Client: The target is the bacterial endoribonuclease YbeY: MSVDVTSRRPGKQASRRRIKKQAEKILRFLNQEQAELSIALVGNREIRELNARYRDKDQPTDVLSFSCEGPLEGDQQLLGDVVISLETAAQQAKERGKTLEEEIEDLLIHGILHLLGYDHERSPEEARVMRRLERRVRRQLDEEDS

The starting minibinder is: MTLREFKALAREIIFFPPSVPWAEVERYGRELLRRAEEELTPREQRRLRRAVEHYLRLWNRARQ

Folding the sequences together gives this model.
Amino acid sequence: MSVDVTSRRPGKQASRRRIKKQAEKILRFLNQEQAELSIALVGNREIRELNARYRDKDQPTDVLSFSCEGPLEGDQQLLGDVVISLETAAQQAKERGKTLEEEIEDLLIHGILHLLGYDHERSPEEARVMRRLERRVRRQLDEEDS
Amino acid sequence: MTLREFKALAREIIFFPPSVPWAEVERYGRELLRRAEEELTPREQRRLRRAVEHYLRLWNRARQ
Repeated sequence: MSVDVTSRRPGKQASRRRIKKQAEKILRFLNQEQAELSIALVGNREIRELNARYRDKDQPTDVLSFSCEGPLEGDQQLLGDVVISLETAAQQAKERGKTLEEEIEDLLIHGILHLLGYDHERSPEEARVMRRLERRVRRQLDEEDS
Repeated sequence: MTLREFKALAREIIFFPPSVPWAEVERYGRELLRRAEEELTPREQRRLRRAVEHYLRLWNRARQ
């Protein structure tokens, strides 16, 4: 597997090395050990612009996923991109009583599941499936980190 | 530069504003691939090309 993390934000609000390590664990727990994943850490202005342009929704969001089209098997597959707003993640972590690291991990799980084709907006049944997977992966992360 | 660094530059394509002409966006991607010919192995060049094509496709689709 190959996980690359870049930041378009100055400073060290979040450890890129830790985010990479946690994303690798998430991919392993989801049986995606041959995947390539790109993670971009951005601010609210940038993610709003992406949301407006690529989702036709001119509003803030916490995470966006850009799936790669093409062969899923064979050579190492570019799964796509997960873009996270550090500003929204920090605000949500504070509101939810979580560390920023925990909130970023939850957003990564959510974003990676979207890259894999899960969609919580298509039906209540799909929402339940996705939520169940999110909880399972969160438990596996917590168990490995302890 | 490494493959990782080239891929990070390729990802910048999705952040280009819609006012940038397609020809300039496409040229940016081609220049990355041209530079990679001098610095990456053939296998790494193929992986970069796939990433560039992915981002160009996303950008081009969004400009419609």

All structures and changes in binding here come from prediction, with none measured.

What happens with leucine in place of the binder's Trp59?

Consultant: Predicted affinity falls. Trp59, in helix 3, rests against the target's Arg53, whereas leucine only grazes Arg53 and Tyr54. The smaller side chain may cover this patch less well. The starting design remains the template for further swaps.

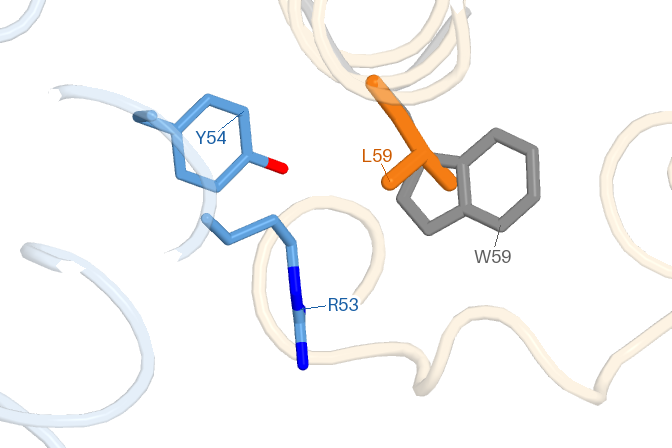
Leucine in place of Trp59 near target Arg53 and Tyr54, with the old side chain gray, the new orange and target residues blue. Throughout, dashed lines are the polar contacts of just the one model drawn; the text follows the consensus of the predictions, so the two can differ.

Client: How about leucine in place of Phe15, tyrosine in place of His54 and arginine in place of Trp59?

Consultant: This candidate is predicted to destabilize the complex greatly, and yields no reliable binding arrangement. In the template, helix 1's Phe15 lies against target Arg8, Val42 and Leu50, while helix 3's His54 hydrogen-bonds to target Asp81. No single swap can be blamed.

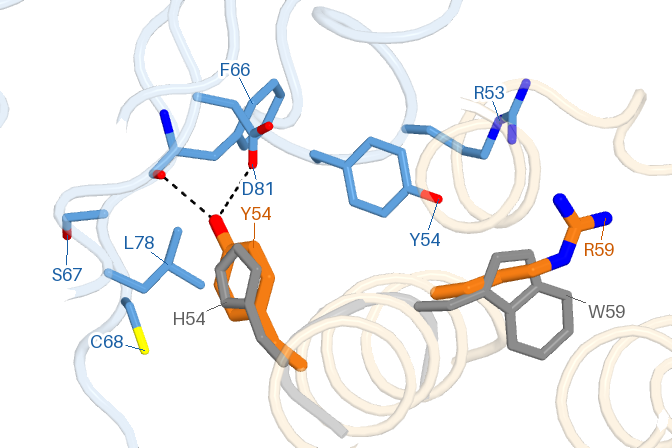
Tyrosine in place of His54 and arginine in place of Trp59, with target Arg53, Cys68, Leu78 and Asp81.

Client: And tyrosine in place of Pro18?

Consultant: Predicted affinity drops. This loop position goes from brushing the target's Arg53 to leaning on it, but the binder's Trp59 loses its own contact there. The rings may compete for that arginine.

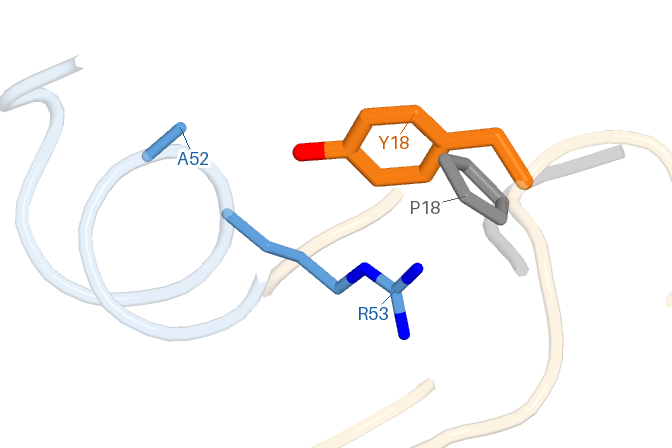
Tyrosine in place of Pro18, beside target Ala52 and Arg53.

Client: What about alanine in place of Leu9, glutamate in place of Arg43 and phenylalanine in place of Trp59?

Consultant: Predicted affinity rises, making this the template. Positions 9 and 43 have no lasting target contact before or after, and Phe59 only skims the target's Arg53 and Tyr54. The contacts don't explain the gain. Since leucine made similarly light contact, reduced coverage is also an incomplete explanation for that earlier loss.

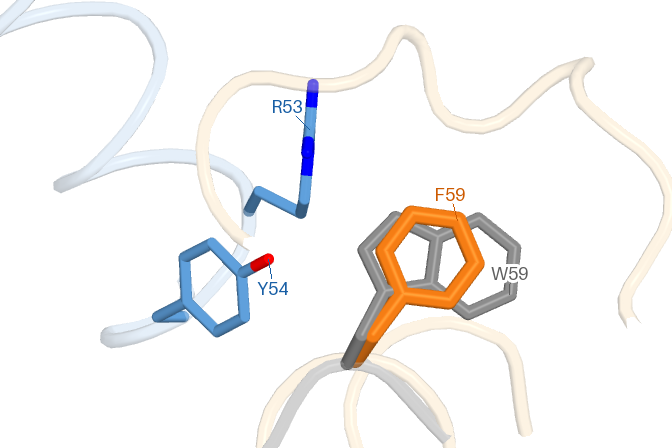
Phenylalanine in place of Trp59, near target Arg53 and Tyr54.

Client: Tyrosine in place of Arg4, arginine in place of Lys7 and phenylalanine in place of Arg47?

Consultant: Predicted affinity falls sharply. In helix 1, Tyr4 meets the target's Asp4, and Arg7 preserves lysine's salt bridges to target Asp4 and Glu36. In helix 3, Phe47 trades a salt bridge with Glu36 and a hydrogen bond to target Ser2 for nonpolar contact. Losing charge beside an acidic patch may hurt, though that swap isn't isolated.

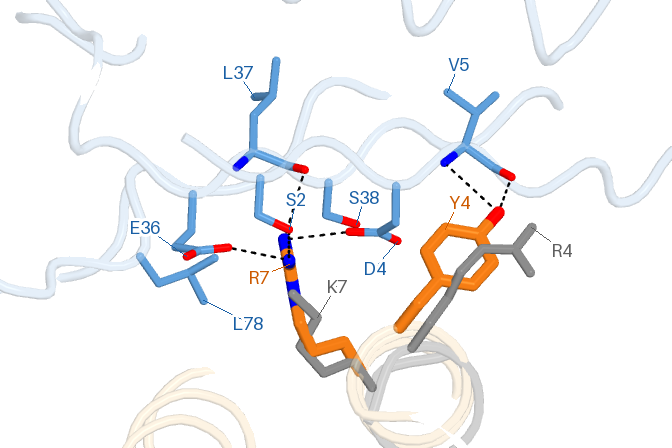
Arginine in place of Lys7 and tyrosine in place of Arg4, with target Asp4, Val5 and Glu36.

Client: Leucine in place of Phe6, methionine in place of Phe16 and glycine in place of Ala36?

Consultant: Together they are predicted to stabilize the complex, and all enter the template. Binder positions 6 and 36 make no sustained target contact, and loop residue 16 keeps its backbone hydrogen bond to target Arg53. These contacts leave the improvement unexplained.

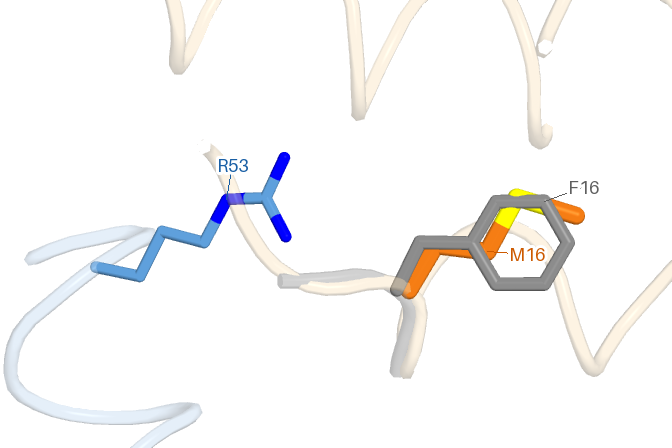
Methionine in place of Phe16, beside target Arg53.

Client: Tyrosine in place of Lys7, glutamine in place of Phe15 and leucine in place of Arg50?

Consultant: Predicted affinity plunges, and no dependable pose emerges. The swaps remove Lys7's charge, Phe15's ring and the helix 3 arginine lying against target Leu78. Their effects can't be separated.

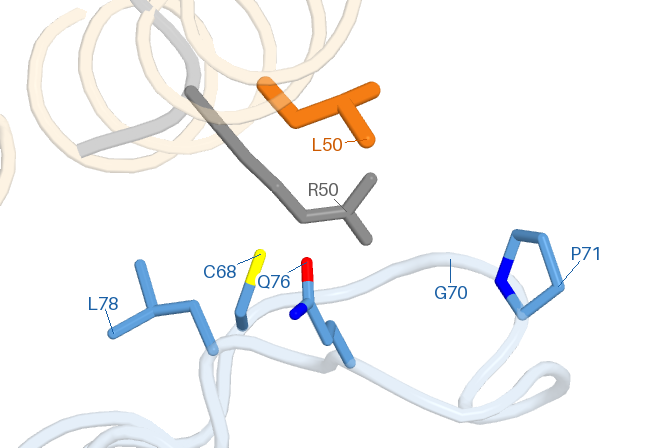
Leucine in place of Arg50, with target Cys68, Gln76 and Leu78.

Client: Tyrosine in place of Ile14?

Consultant: That is predicted to destabilize the complex. Ile14, in helix 1, nestles against target Tyr54 and Phe66. Tyrosine reaches target Leu50 and hydrogen-bonds to Asp81 but leaves Phe66, while the binder's Arg11 loses contact with target Ile39 and Ala40. The larger polar ring may unsettle its neighbors.

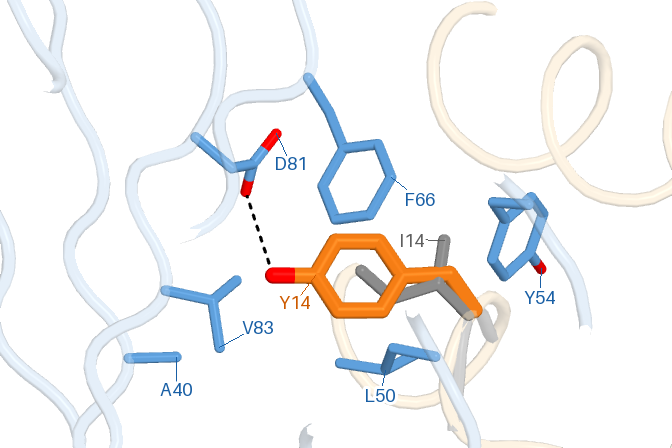
Tyrosine in place of Ile14, among target Leu50, Tyr54, Phe66 and Asp81.

Client: Glutamate in place of Pro18, asparagine in place of Tyr55 and tyrosine in place of Arg57?

Consultant: Predicted affinity falls steeply. Glu18 still touches target Arg53, and Tyr57 adds a hydrogen bond to target Glu69. But Asn55, in helix 3, loses tyrosine's hydrogen bond to target Asp81, and the binder's Ile14 leaves target Phe66. Asparagine may be too short, though the other swaps could contribute.

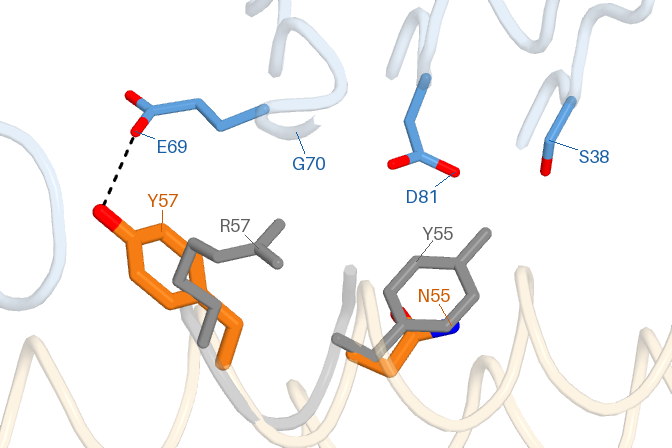
Tyrosine in place of Arg57 and asparagine in place of Tyr55, with target Glu69 and Asp81.

Client: Lysine in place of Arg4?

Consultant: Predicted affinity is essentially unchanged, so the template stays. Lysine sits more fully against the target's Asp4, but keeps the same charge and forms no salt bridge.

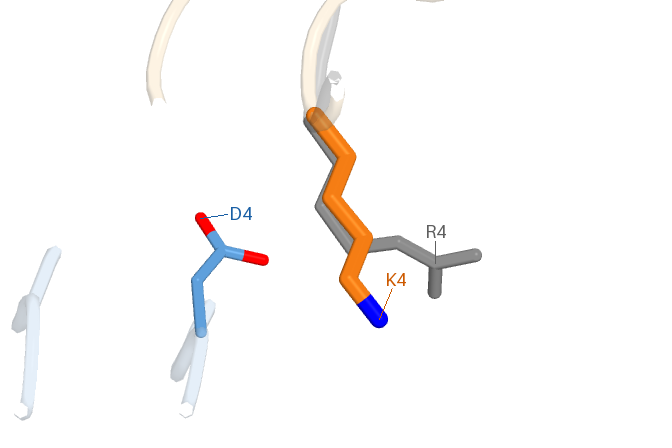
Lysine in place of Arg4, beside target Asp4.

Client: Lysine in place of Phe15?

Consultant: Down goes the predicted affinity. Lysine gains a salt bridge to target Glu46, but abandons Val42 and Leu50 and brings positive charge close to Arg8. This site seems to prefer hydrophobic contact.

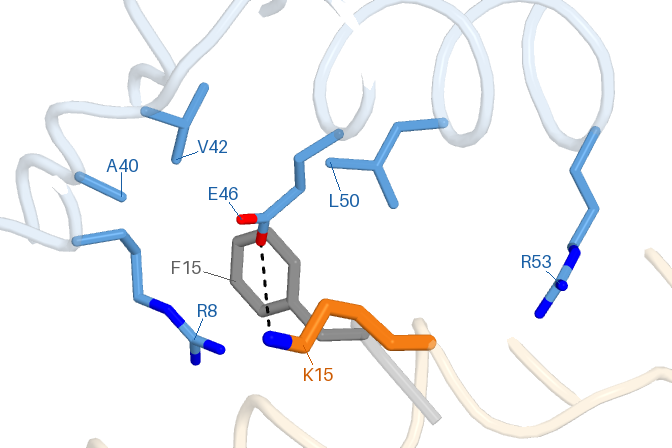
Lysine in place of Phe15, with target Arg8, Val42, Glu46 and Leu50.

Client: Isoleucine in place of Lys7?

Consultant: The swap is predicted to destabilize the complex severely. The salt bridges to target Asp4 and Glu36 vanish, and nothing replaces them. A long, positive side chain appears important for reaching these acidic strand residues.

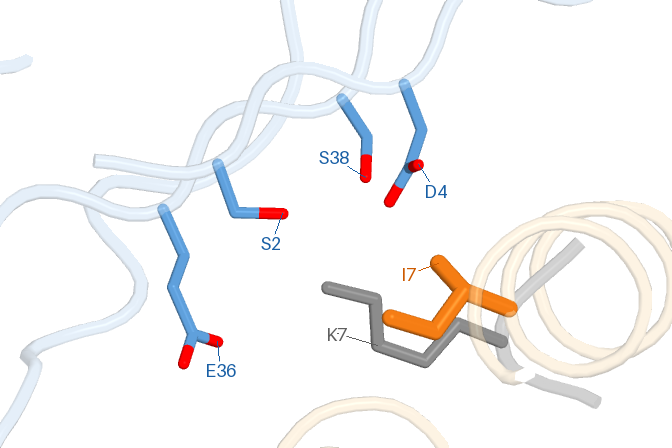
Isoleucine in place of Lys7, near target Asp4 and Glu36.

Client: Leucine in place of His54?

Consultant: There is a large fall in predicted affinity. Histidine fits against target Phe66, Cys68 and Leu78 while hydrogen-bonding to Asp81. Leucine cannot make that bond and only brushes the site, suggesting that hydrophobicity alone is insufficient.

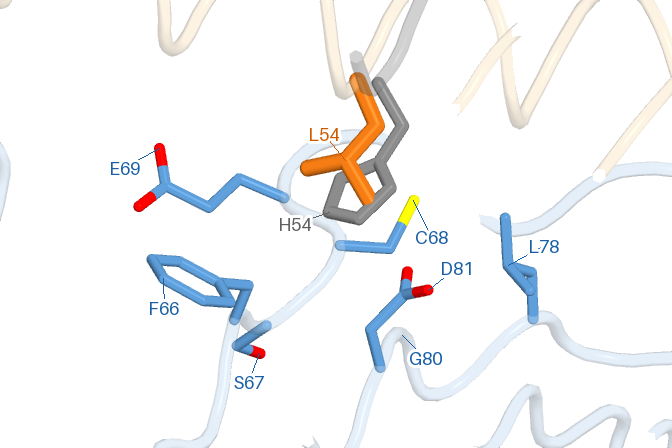
Leucine in place of His54, among target Phe66, Cys68, Leu78 and Asp81.

Client: Tyrosine in place of Lys7, isoleucine in place of Ala51 and lysine in place of Tyr55?

Consultant: Predicted affinity drops heavily. In helix 3, Ile51 settles against target Leu78 and Lys55 pairs with target Asp81, but the binder's His54 loses its bond to that aspartate. Tyr7 also forfeits lysine's salt bridges, a plausible contributor given the isoleucine result there.

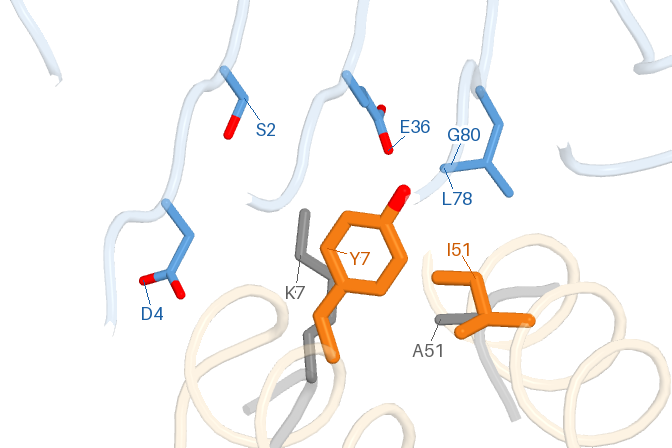
Tyrosine in place of Lys7 and isoleucine in place of Ala51, with target Asp4, Glu36 and Leu78.

Client: Tyrosine in place of Arg50?

Consultant: This candidate is predicted to destabilize the complex. Tyrosine keeps target Leu78, adds Cys68 and Leu72, and hydrogen-bonds to the backbone of Glu69 and Gly70. Meanwhile, the binder's Lys7 loses its salt bridge to target Asp4, which pairs with binder Arg4 and Arg11 instead. That rearrangement may outweigh the local gains.

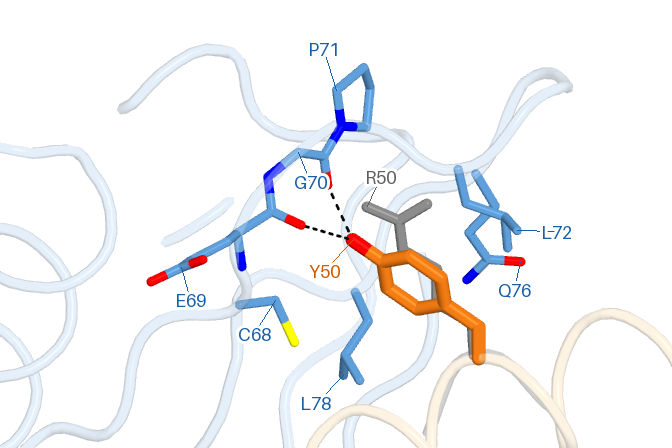
Tyrosine in place of Arg50, with target Cys68, Glu69, Gly70, Leu72 and Leu78.

Client: Methionine in place of Arg11?

Consultant: Predicted affinity rises, and this becomes the template. Arginine, in helix 1, hydrogen-bonds to target Thr6, Ser38 and the Ile39 backbone; methionine keeps just the contact with Ala40. Those bonds may not repay the cost of stripping water from a charged group.

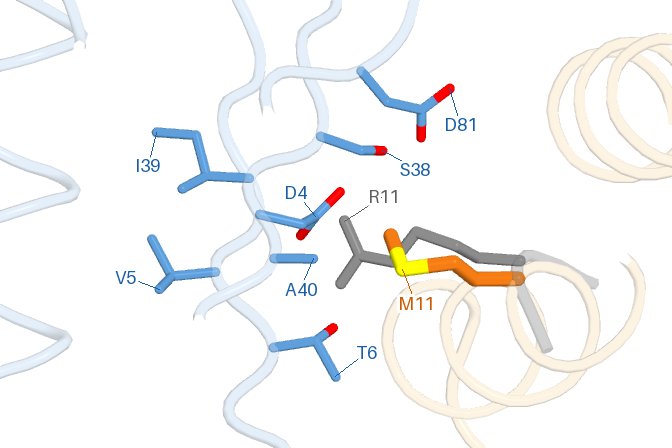
Methionine in place of Arg11, with target Thr6, Ser38, Ile39 and Ala40.

Client: Leucine in place of Phe15, lysine in place of Arg57 and phenylalanine in place of Ala62?

Consultant: Predicted affinity falls a long way. Leu15 retains target Leu50 but loses Arg8 and Val42. In helix 3, position 57 still skims target Glu69, and position 62 still meets target Tyr54. Losing Phe15's ring is a likely factor, although the bulkier Phe62 could matter too.

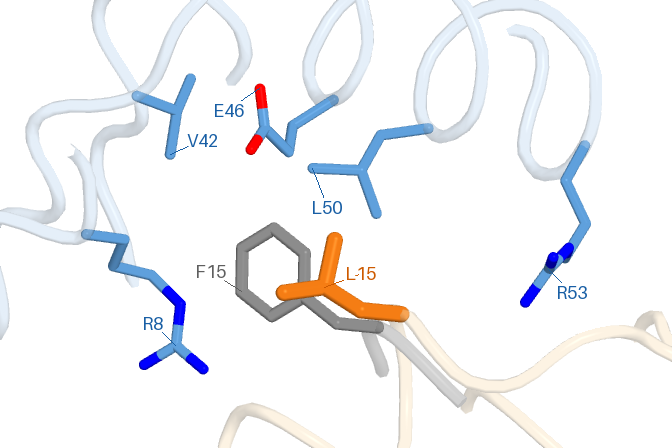
Leucine in place of Phe15, with target Arg8, Val42 and Leu50.

Client: Which design comes out best overall?

Consultant: The one carrying Leu6, Ala9, Met11, Met16, Gly36, Glu43 and Phe59, with a confidently modelled interface and far higher predicted affinity than the start: MTLRELKAAAMEIIFMPPSVPWAEVERYGRELLRRGEEELTPEEQRRLRRAVEHYLRLFNRARQ

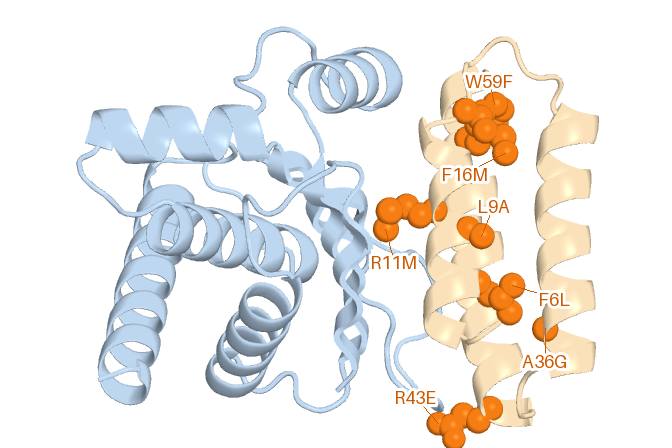
The final complex, with the target pale blue, the binder pale orange and side chains that differ from the start as orange spheres.

Client: What does this target want from a binder?

Consultant: The predictions favor positive charge facing the target's Asp4 and Glu36, supplied by binder Lys7 and probably helped by Arg47. They favor hydrophobic side chains along helix 1: Met11 against target Ala40, compact Ile14 against Tyr54 and Phe66, and aromatic Phe15 across Arg8, Val42 and Leu50. From helix 3, they favor His54, and less certainly Tyr55, hydrogen-bonding to target Asp81.

They argue against an uncharged residue at binder position 7, lysine at 15, leucine at 54 or 59, and tyrosine at 14, 18 or 50, where new contacts come at the expense of existing ones.